User: The target is an N-acetyltransferase domain-containing protein from Burkholderiales.

Target sequence: MWPFRKKLDLNKIEIHLHFWGGESDPTYTVKLSVDKLEVLECLGFIQGSDFRLSNIVTVPAFRQKGFGTTVIGTLIGAARARQCTTFTLEDVSPRNTGAISIYQRFGAVALPPNASNGHSDYQIRL

Starting nanobody, numbered sequentially: QVQLVETGGGLVQPGGSLRLSCTASGFTISSNYMTWYRQAPGKQRELVAVINTRGSLTNYTDSVRGRFTISRDNTKNMVYLQMNSLKPEDTAVYYCNVRGSRSWGQGTQVTVSS

Predicted starting complex, target first:
């Protein structure tokens, strides 16, 4: 049994965005913390004017609390600040209907599915 | 239990080559981006290379670009780092990692020395 646990304040959200791997086509990592506990991480690639999100991982207990939506909104803002023309969500399973619904609310449109796994990239015109 | 085992390190002369392997167990790598990190004595662990789930996009820290190549074999559940034109500053313990996992393997030592 754990010793006394501090109750988390779900409103204490910090997002840390870190770019690396060169100036023109960097990679980025994002970590979202709730009350100093890291609960969401994602990584992406910038390719010319295309700001790409590879995938998002959320600690199960913190899923469906809007953190993914918050991070995507933040990344769209970062993409616009870099004057990217597209934001691309990579390799989305058609079974991930919850994520697809979120992406479509941001205006994403599915690109043709990859023949090898049936997943689609979703793209937002910025 | 998630486990990552790094192999392929060794002692090599400047200009030499090594190929590191990372064997994953307890999970499948096919739905995860994968990374290589390295840590030299007295320094912080640093990102070296990253590869997306499909293997279609990679990136590298500037000091290794053009010399190192990350690749993956999702059918064997393995990730590789081909290191060419090795330099003494590449001396470090090399670690693979699955998308920011806090669980690290033992790593594999690479020593570049004349």
């Amino acid at each position: 049994m754990w010793p006394f646990r501090k109750k988390l304040d779900l409103n204490k959200i910090e997002i840390h965005l870190h770019f690396w791997g060169g100036e023109s086509d960097p990679t980025y990592t994002v970590k979202l913390s709730v009350d100093k506990l890291e609960v969401l991480e994602c990584l992406g690639f910038i390719q010319g004017s295309d700001f790409r999100l590879s995938n998002i991982v959320t600690v199960p207990a913190f899923r469906q609390k809007g953190f993914g939506t918050t991070v995507i909104g933040t990344l769209i803002g970062a993409a616009r600040a870099r004057q990217c023309t597209t934001f691309t969500l990579e390799d989305v399973s058609p079974r991930n209907t919850g994520a697809i619904s979120i992406y479509q609310r941001f205006g994403a449109v599915a690109l043709p599915p990859n023949a090898s796994n049936g997943h689609s990239d979703y793209q937002i015109r910025l | 239990q998630v486990q990552l085992v790094e192999t392929g390190g060794g002692l090599v002369q400047p200009g030499g080559s090594l190929r590191l392997s990372c064997t994953a167990s307890g999970f499948t790598i096919s739905s995860n981006y994968m990374t290589w990190y390295r840590q030299a004595p007295g320094k912080q662990r640093e990102l070296v290379a990253v590869i997306n789930t499909r293997g279609s996009l990679t990136n590298y820290t500037d000091s290794v670009r053009g010399r190192f190549t990350i690749s993956r074999d999702n059918t064997k559940n393995m990730v590789y780092l081909q290191m060419n034109s090795l330099k003494p500053e590449d001396t470090a313990v090399y670690y693979c990692n699955v998308r920011g996992s806090r669980s690290w393997g033992q790593g594999t030592q690479v020593t570049v020395s004349s």

Reply: All structures and binding changes here are computed predictions, not laboratory measurements.

User: For predicted binding, is S56G+R99I an improvement or a regression over the starting design?

Reply: An improvement. In the binder's CDR3, Arg99 touches the target's Val57, whereas Ile99 rests against its Glu41 and Leu43. A branched hydrocarbon plausibly suits this strand surface better than a long, charged chain. The binder's Tyr33 also gains contacts with the target's Phe45 and Ser54 and a hydrogen bond to its Glu90. Position 56, in CDR2, makes no lasting contact either way, though this pairing cannot separate the edits. Both carry forward.

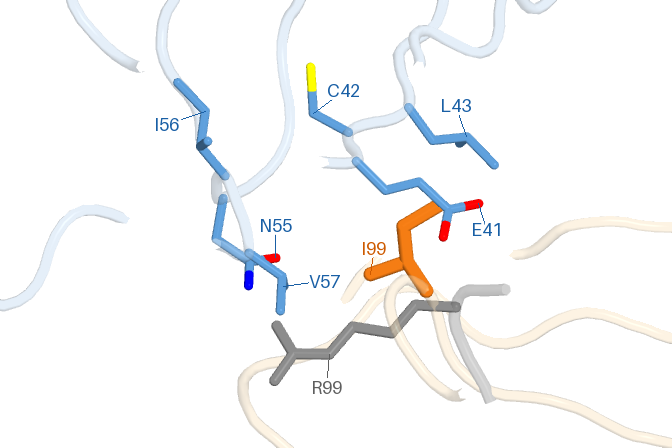
R99I, with the old side chain gray, the new one orange and target residues, including Glu41, Leu43 and Val57, blue. Dashes in these pictures mark polar contacts in a single prediction; a bond that most other predictions lack is treated as absent in the text.

User: Is Y33H+M34V, in CDR1, predicted to disrupt association with the target?

Reply: Yes, it is predicted to weaken association relative to the best design so far. His33 keeps tyrosine's contacts with the target's Leu43, Phe45 and Ser54, but hydrogen-bonds to its Asn55 instead of Glu90. The binder's Asn52 also loses its bond to Glu90, and leaving that carboxylate without both partners may be the cost. Position 34 stays out of contact. Neither edit is kept.

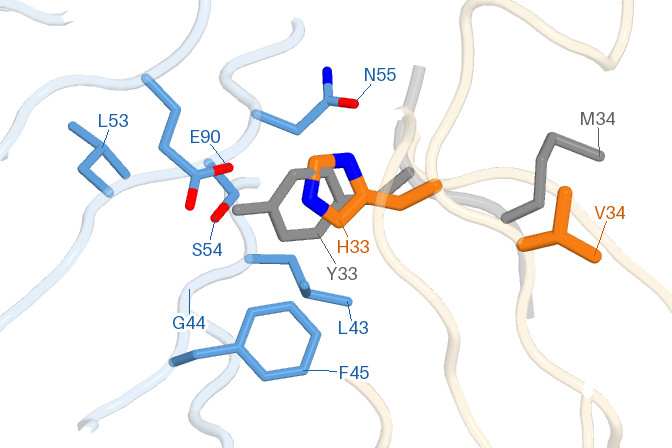
Y33H+M34V, with the target's Leu43, Phe45, Ser54, Asn55 and Glu90.

User: True or false: with Y33H+N52F, predicted binding falls below that of the best design so far.

Reply: False; it is predicted to bind better. In CDR2, Asn52 touches the target's Phe45 and bonds to its Glu90, while Phe52 spreads a nonpolar ring across its Leu43, Phe45 and Ser54. His33 now hydrogen-bonds to the backbone of that serine. The binder's Val50 loses some contacts, but its Arg54 gains a salt bridge to Glu90. The smaller histidine may leave room for phenylalanine while arginine takes over the carboxylate. The edits carry forward as a pair.

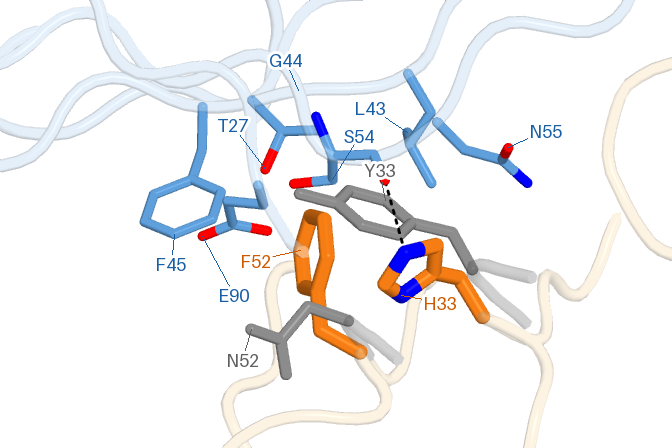
Y33H+N52F, with the target's Leu43, Phe45, Ser54 and Glu90.

User: How does I29L stack up against the best design so far on predicted binding?

Reply: Roughly level. Neither isomer at this CDR1 position has a consistent contact with the target, which fits the unchanged outcome. The binder's Arg54 stops nestling against the target's Glu90 but retains the salt bridge. Ile29 stays.

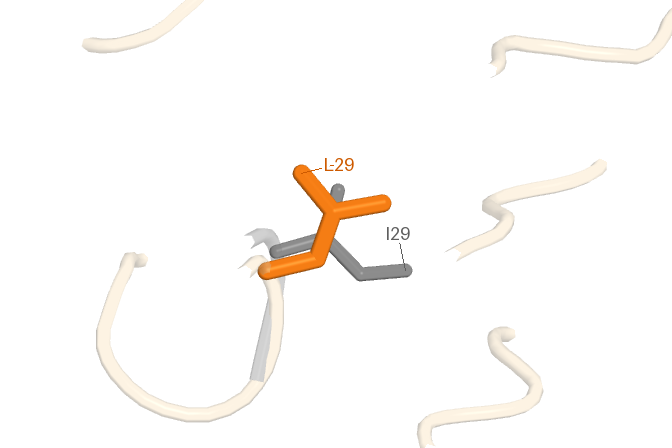
I29L, with no target residue near enough to draw.

User: Do the predictions say L57D favours binding or disfavours it?

Reply: It strongly disfavours predicted binding. Leu57 in the binder's CDR2 lies against the target's Phe45, and aspartate loses that contact without finding another. A short, charged side chain prefers water and is probably a poor cover for an aromatic ring. Leu57 stays.

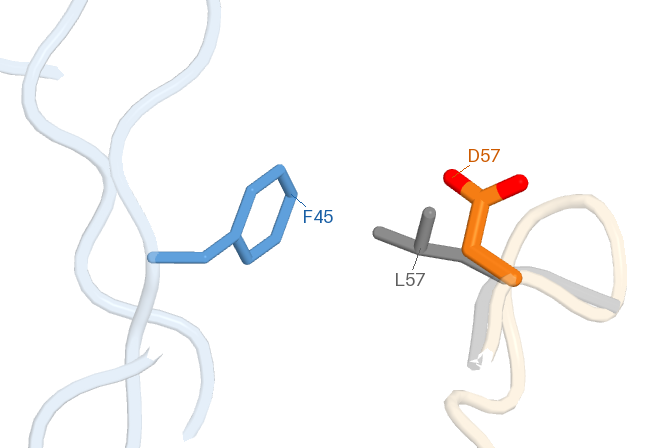
L57D, beside the target's Phe45.

User: Say we put G100W+R102L into CDR3. Is the prediction a gain, a loss or no real change in binding?

Reply: A loss. The binder's Gly100 hydrogen-bonds through its backbone to the target's Glu41, and its Arg102 bonds to the backbone of the target's Glu38. Trp100 reaches the target's Val57 instead, while Leu102 finds no partner. Trading two hydrogen bonds for one nonpolar contact seems unfavourable, though either edit could be responsible. Both are dropped.

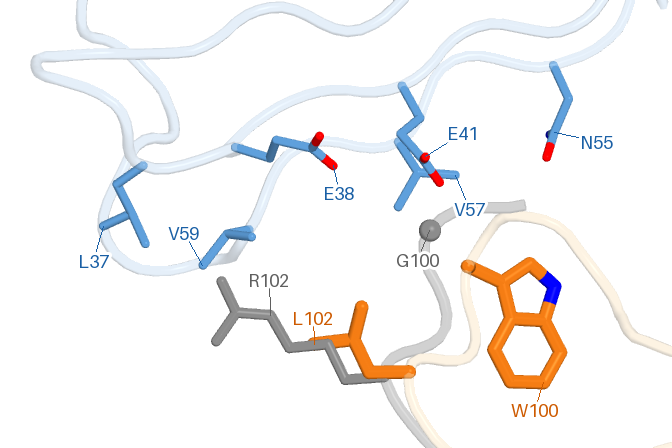
G100W+R102L, with the target's Glu38, Glu41 and Val57.

User: Is V50E+F52L a predicted improvement or regression in binding over the best design so far?

Reply: A large regression. The variant cannot be placed reliably on the target, so its contacts are unknown. Beforehand, Val50 in the binder's CDR2 touches the target's Trp20, and Phe52 covers its Leu43, Phe45 and Ser54. Adding a charge beside tryptophan and removing a broad ring could each harm this largely nonpolar patch. Neither edit is kept.

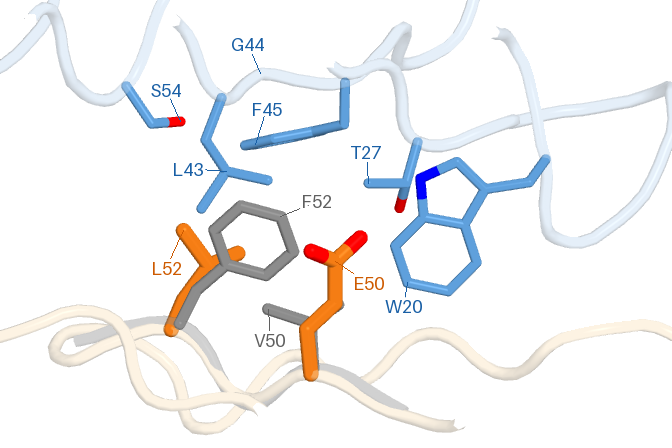
V50E+F52L laid onto the earlier design's pose, with the target's Trp20, Leu43, Phe45 and Ser54.

User: Is R54L+L57N expected to disrupt association?

Reply: Yes, severely, and no dependable binding arrangement emerges. The binder's Arg54 forms salt bridges with the target's Glu90 and Asp121, which leucine cannot do. Asparagine also replaces the leucine covering the target's Phe45 with a polar group. Both changes plausibly hurt, but their shares are unknown, and both are dropped.

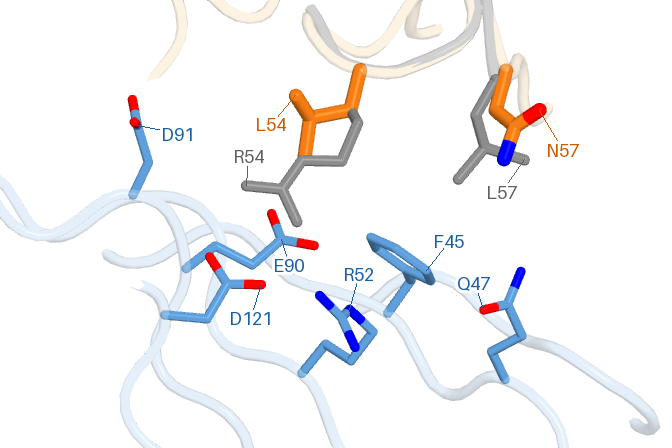
R54L+L57N laid onto the earlier design's pose, with the target's Phe45, Glu90 and Asp121.

User: True or false: with F52I+G100T, predicted binding no longer matches the best design so far.

Reply: True, it is predicted to bind far less well. Ile52 keeps the target's Phe45 but misses its Leu43 and Ser54. Thr100 touches the target's Val57 and gives up glycine's backbone bond to its Glu41. Elsewhere, the binder's Arg54 loses the target's Glu90, and its Asn59 loses a bond to the target's Gly21 backbone. Isoleucine may cover too little surface, or the loop may need glycine's flexibility. Neither edit is kept.

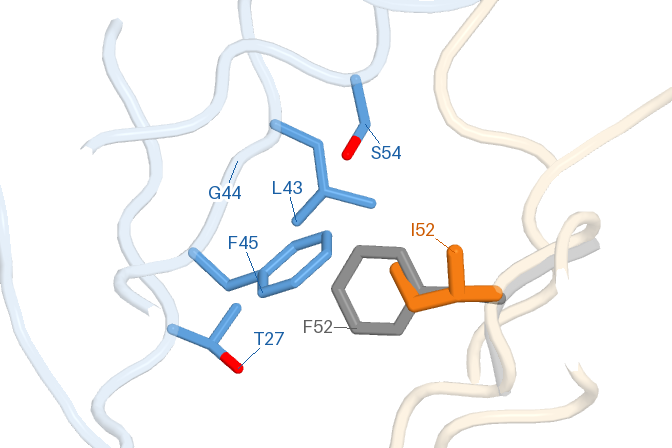
F52I, with the target's Leu43, Phe45 and Ser54.

User: Where does I99Y stand against the best design so far on predicted binding?

Reply: Behind it. By now the binder's Ile99 touches the target's Glu41, Cys42, Leu43, Asn55 and Val57. Tyrosine keeps all but Val57 and adds hydrogen bonds to Glu41 and the Cys42 backbone. However, the binder's Gly100 and Asn59 lose their bonds to the target's Glu41 and Gly21 respectively, and its Arg54 loses the Glu90 salt bridge. The larger ring may shift the whole binder, costing more than its new bonds repay. Ile99 stays.

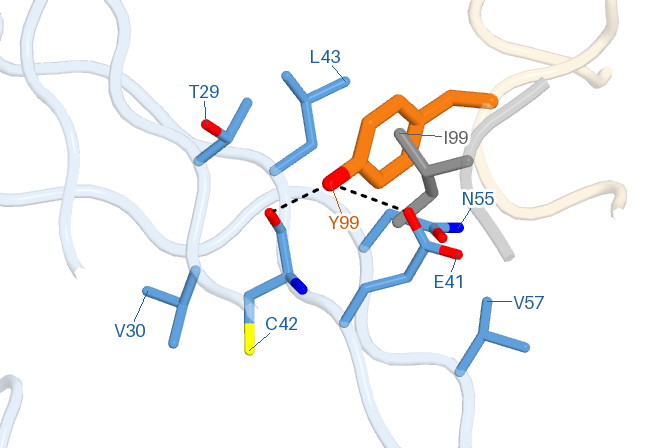
I99Y, with the target's Glu41, Cys42, Leu43, Asn55 and Val57.

User: Is F52W predicted to favour binding or disfavour it?

Reply: To disfavour it. Like phenylalanine, tryptophan contacts the target's Leu43 and Phe45; it also reaches its Thr27 and hydrogen-bonds to its Ser54. The binder's Val50 and Thr61 gain contacts too. Yet the binder's His33 loses its bond to the target's Ser54 backbone, hinting that the larger ring unsettles its neighbour. More contact need not mean a better fit, and Phe52 stays.

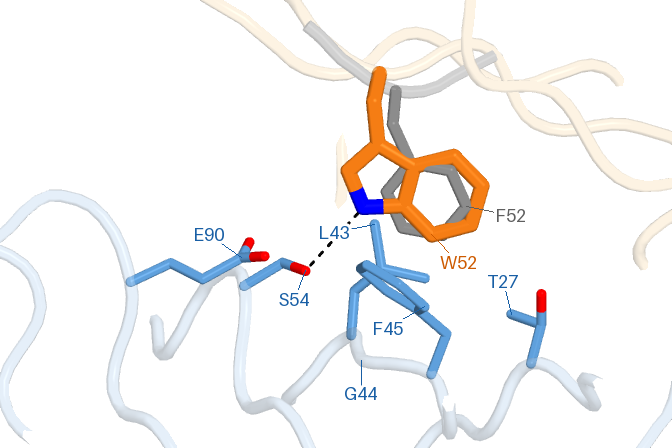
F52W, with the target's Thr27, Leu43, Phe45 and Ser54.

User: Suppose the binder carries H33L+I99R. Gain, loss or no real change in predicted binding?

Reply: A large loss, with the variant's position on the target too uncertain to read contacts from. Leucine cannot reproduce histidine's hydrogen bond to the target's Ser54 backbone, and arginine brings charge where isoleucine fits against the target's Leu43 and Val57. Either could matter, and both are dropped.

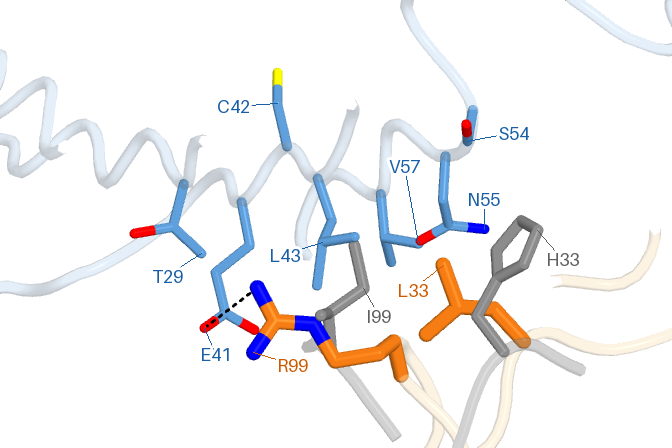
H33L+I99R, with the target's Leu43, Ser54, Asn55 and Val57.

User: Does R54H count as an improvement or a regression in predicted binding?

Reply: A regression from the best design so far. Histidine touches the target's Phe45 but forfeits the salt bridges to its Glu90 and Asp121. Being shorter and mostly uncharged, it is a poor substitute for arginine near these acids. Their attraction apparently outweighs any repulsion from the target's nearby Arg52, so the binder keeps Arg54.

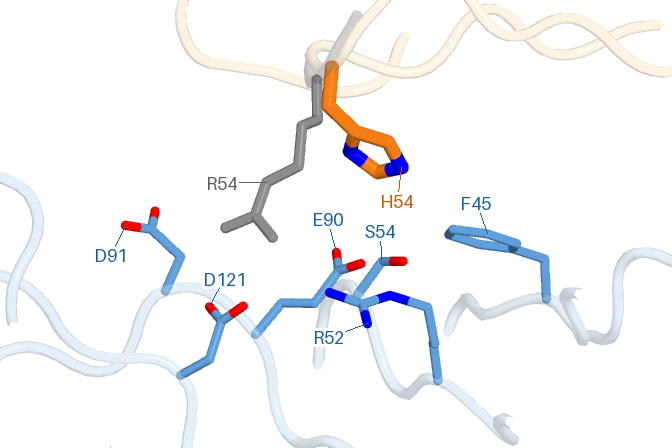
R54H, with the target's Phe45, Arg52, Glu90 and Asp121.

User: Is I99R alone predicted to disrupt association?

Reply: Yes, greatly. Of isoleucine's partners on the target, arginine retains only Asn55, and it forms no salt bridge with the target's Glu41. The binder's His33 and Asn59 also lose bonds to the target's backbone. This reversal isolates position 99 and suggests that R99I helped in the first design, probably through compact nonpolar packing. Ile99 stays.

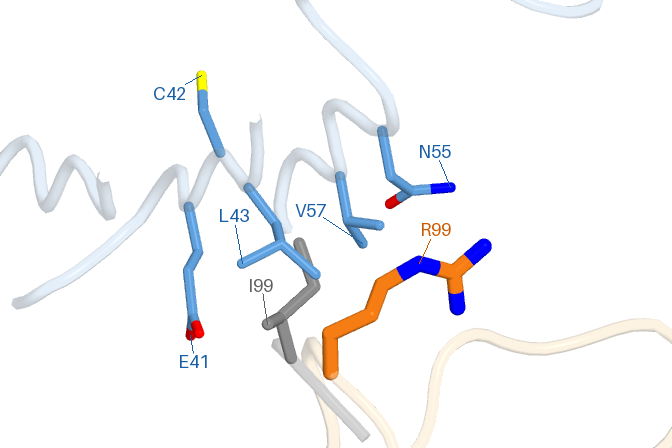
I99R, with the target's Glu41, Leu43, Asn55 and Val57.

User: True or false: with M34V alone, the binder is predicted to bind less well than the best design so far.

Reply: False; predicted binding improves. Neither side chain makes a lasting contact with the target. The binder's Phe52 gains contact with the target's Gly44, while its Asn59 stops resting against the target's Thr27. These shifts do not clearly explain the gain, though valine may adjust how CDR1 is supported from within. M34V carries forward, so its earlier setback probably reflects Y33H without Phe52 alongside.

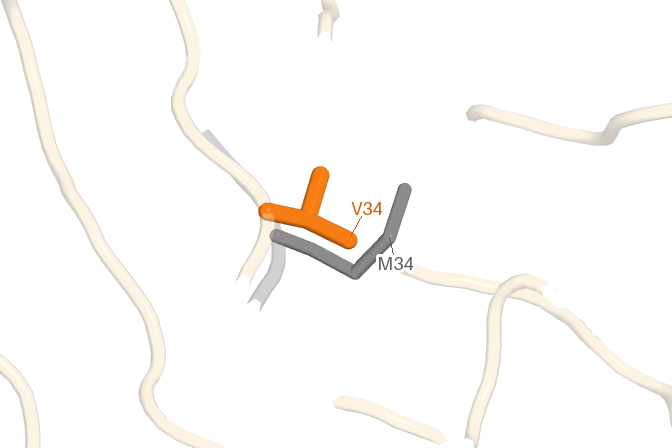
M34V, with no target residue close enough to show.

User: How does F52Y+N59A compare with the best design so far on predicted binding?

Reply: Far behind it. Tyr52 keeps most of phenylalanine's contacts and adds hydrogen bonds to the target's Thr27 and Gly44 backbone. In CDR2, Asn59 bonds to that threonine and to the backbones of the target's Gly21 and Asp25, whereas alanine only grazes its Trp20 and Thr27. Losing that network is a likely cost, but the added hydroxyl cannot be cleared of blame. Neither edit is kept.

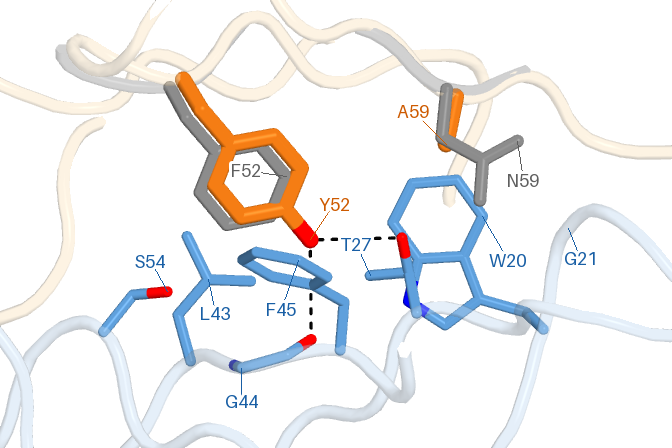
F52Y+N59A, with the target's Trp20, Gly21, Thr27, Gly44 and Phe45.

User: Which design is best overall?

Reply: The one carrying Y33H+M34V+N52F+S56G+R99I. Its interface is modelled with confidence, and it is predicted to bind far better than the starting design.

Final sequence: QVQLVETGGGLVQPGGSLRLSCTASGFTISSNHVTWYRQAPGKQRELVAVIFTRGGLTNYTDSVRGRFTISRDNTKNMVYLQMNSLKPEDTAVYYCNVIGSRSWGQGTQVTVSS

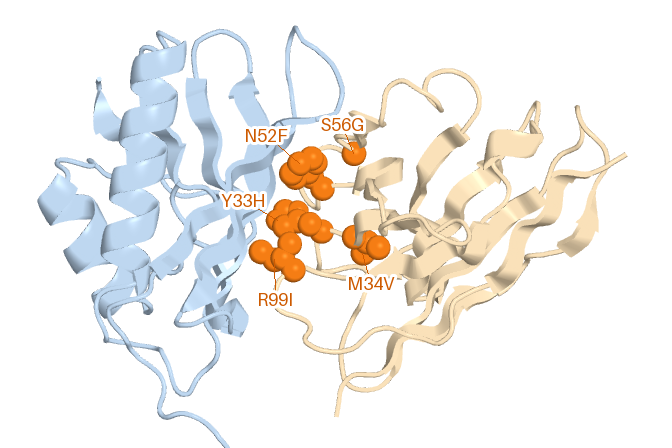
The final complex, with the target pale blue, the binder pale orange and side chains that differ from the start as orange spheres.

User: What does this target want from a binder?

Reply: The predictions favour well-fitted nonpolar side chains over the target's strands: the binder's Phe52 across Leu43 and Phe45, its Leu57 against Phe45, and its Ile99 among Glu41, Leu43 and Val57. The binder's Val50 and framework Leu47 cover the target's Trp20. His33 is favoured in company with Phe52, and Val34 seems to help indirectly.

At the target's loops, they favour polar partners. The binder's Arg54 supplies a long, positive side chain for Glu90 and Asp121, and its Asn59 and framework Arg65 bond to the backbone at Gly21. The binder's Gly100 adds a backbone bond to the target's Glu41, though positions 59 and 100 change only alongside other edits.

The predictions argue against aspartate at binder position 57, arginine at 99, removing the charge at 54, and larger rings at 52 or 99, even when those rings add hydrogen bonds.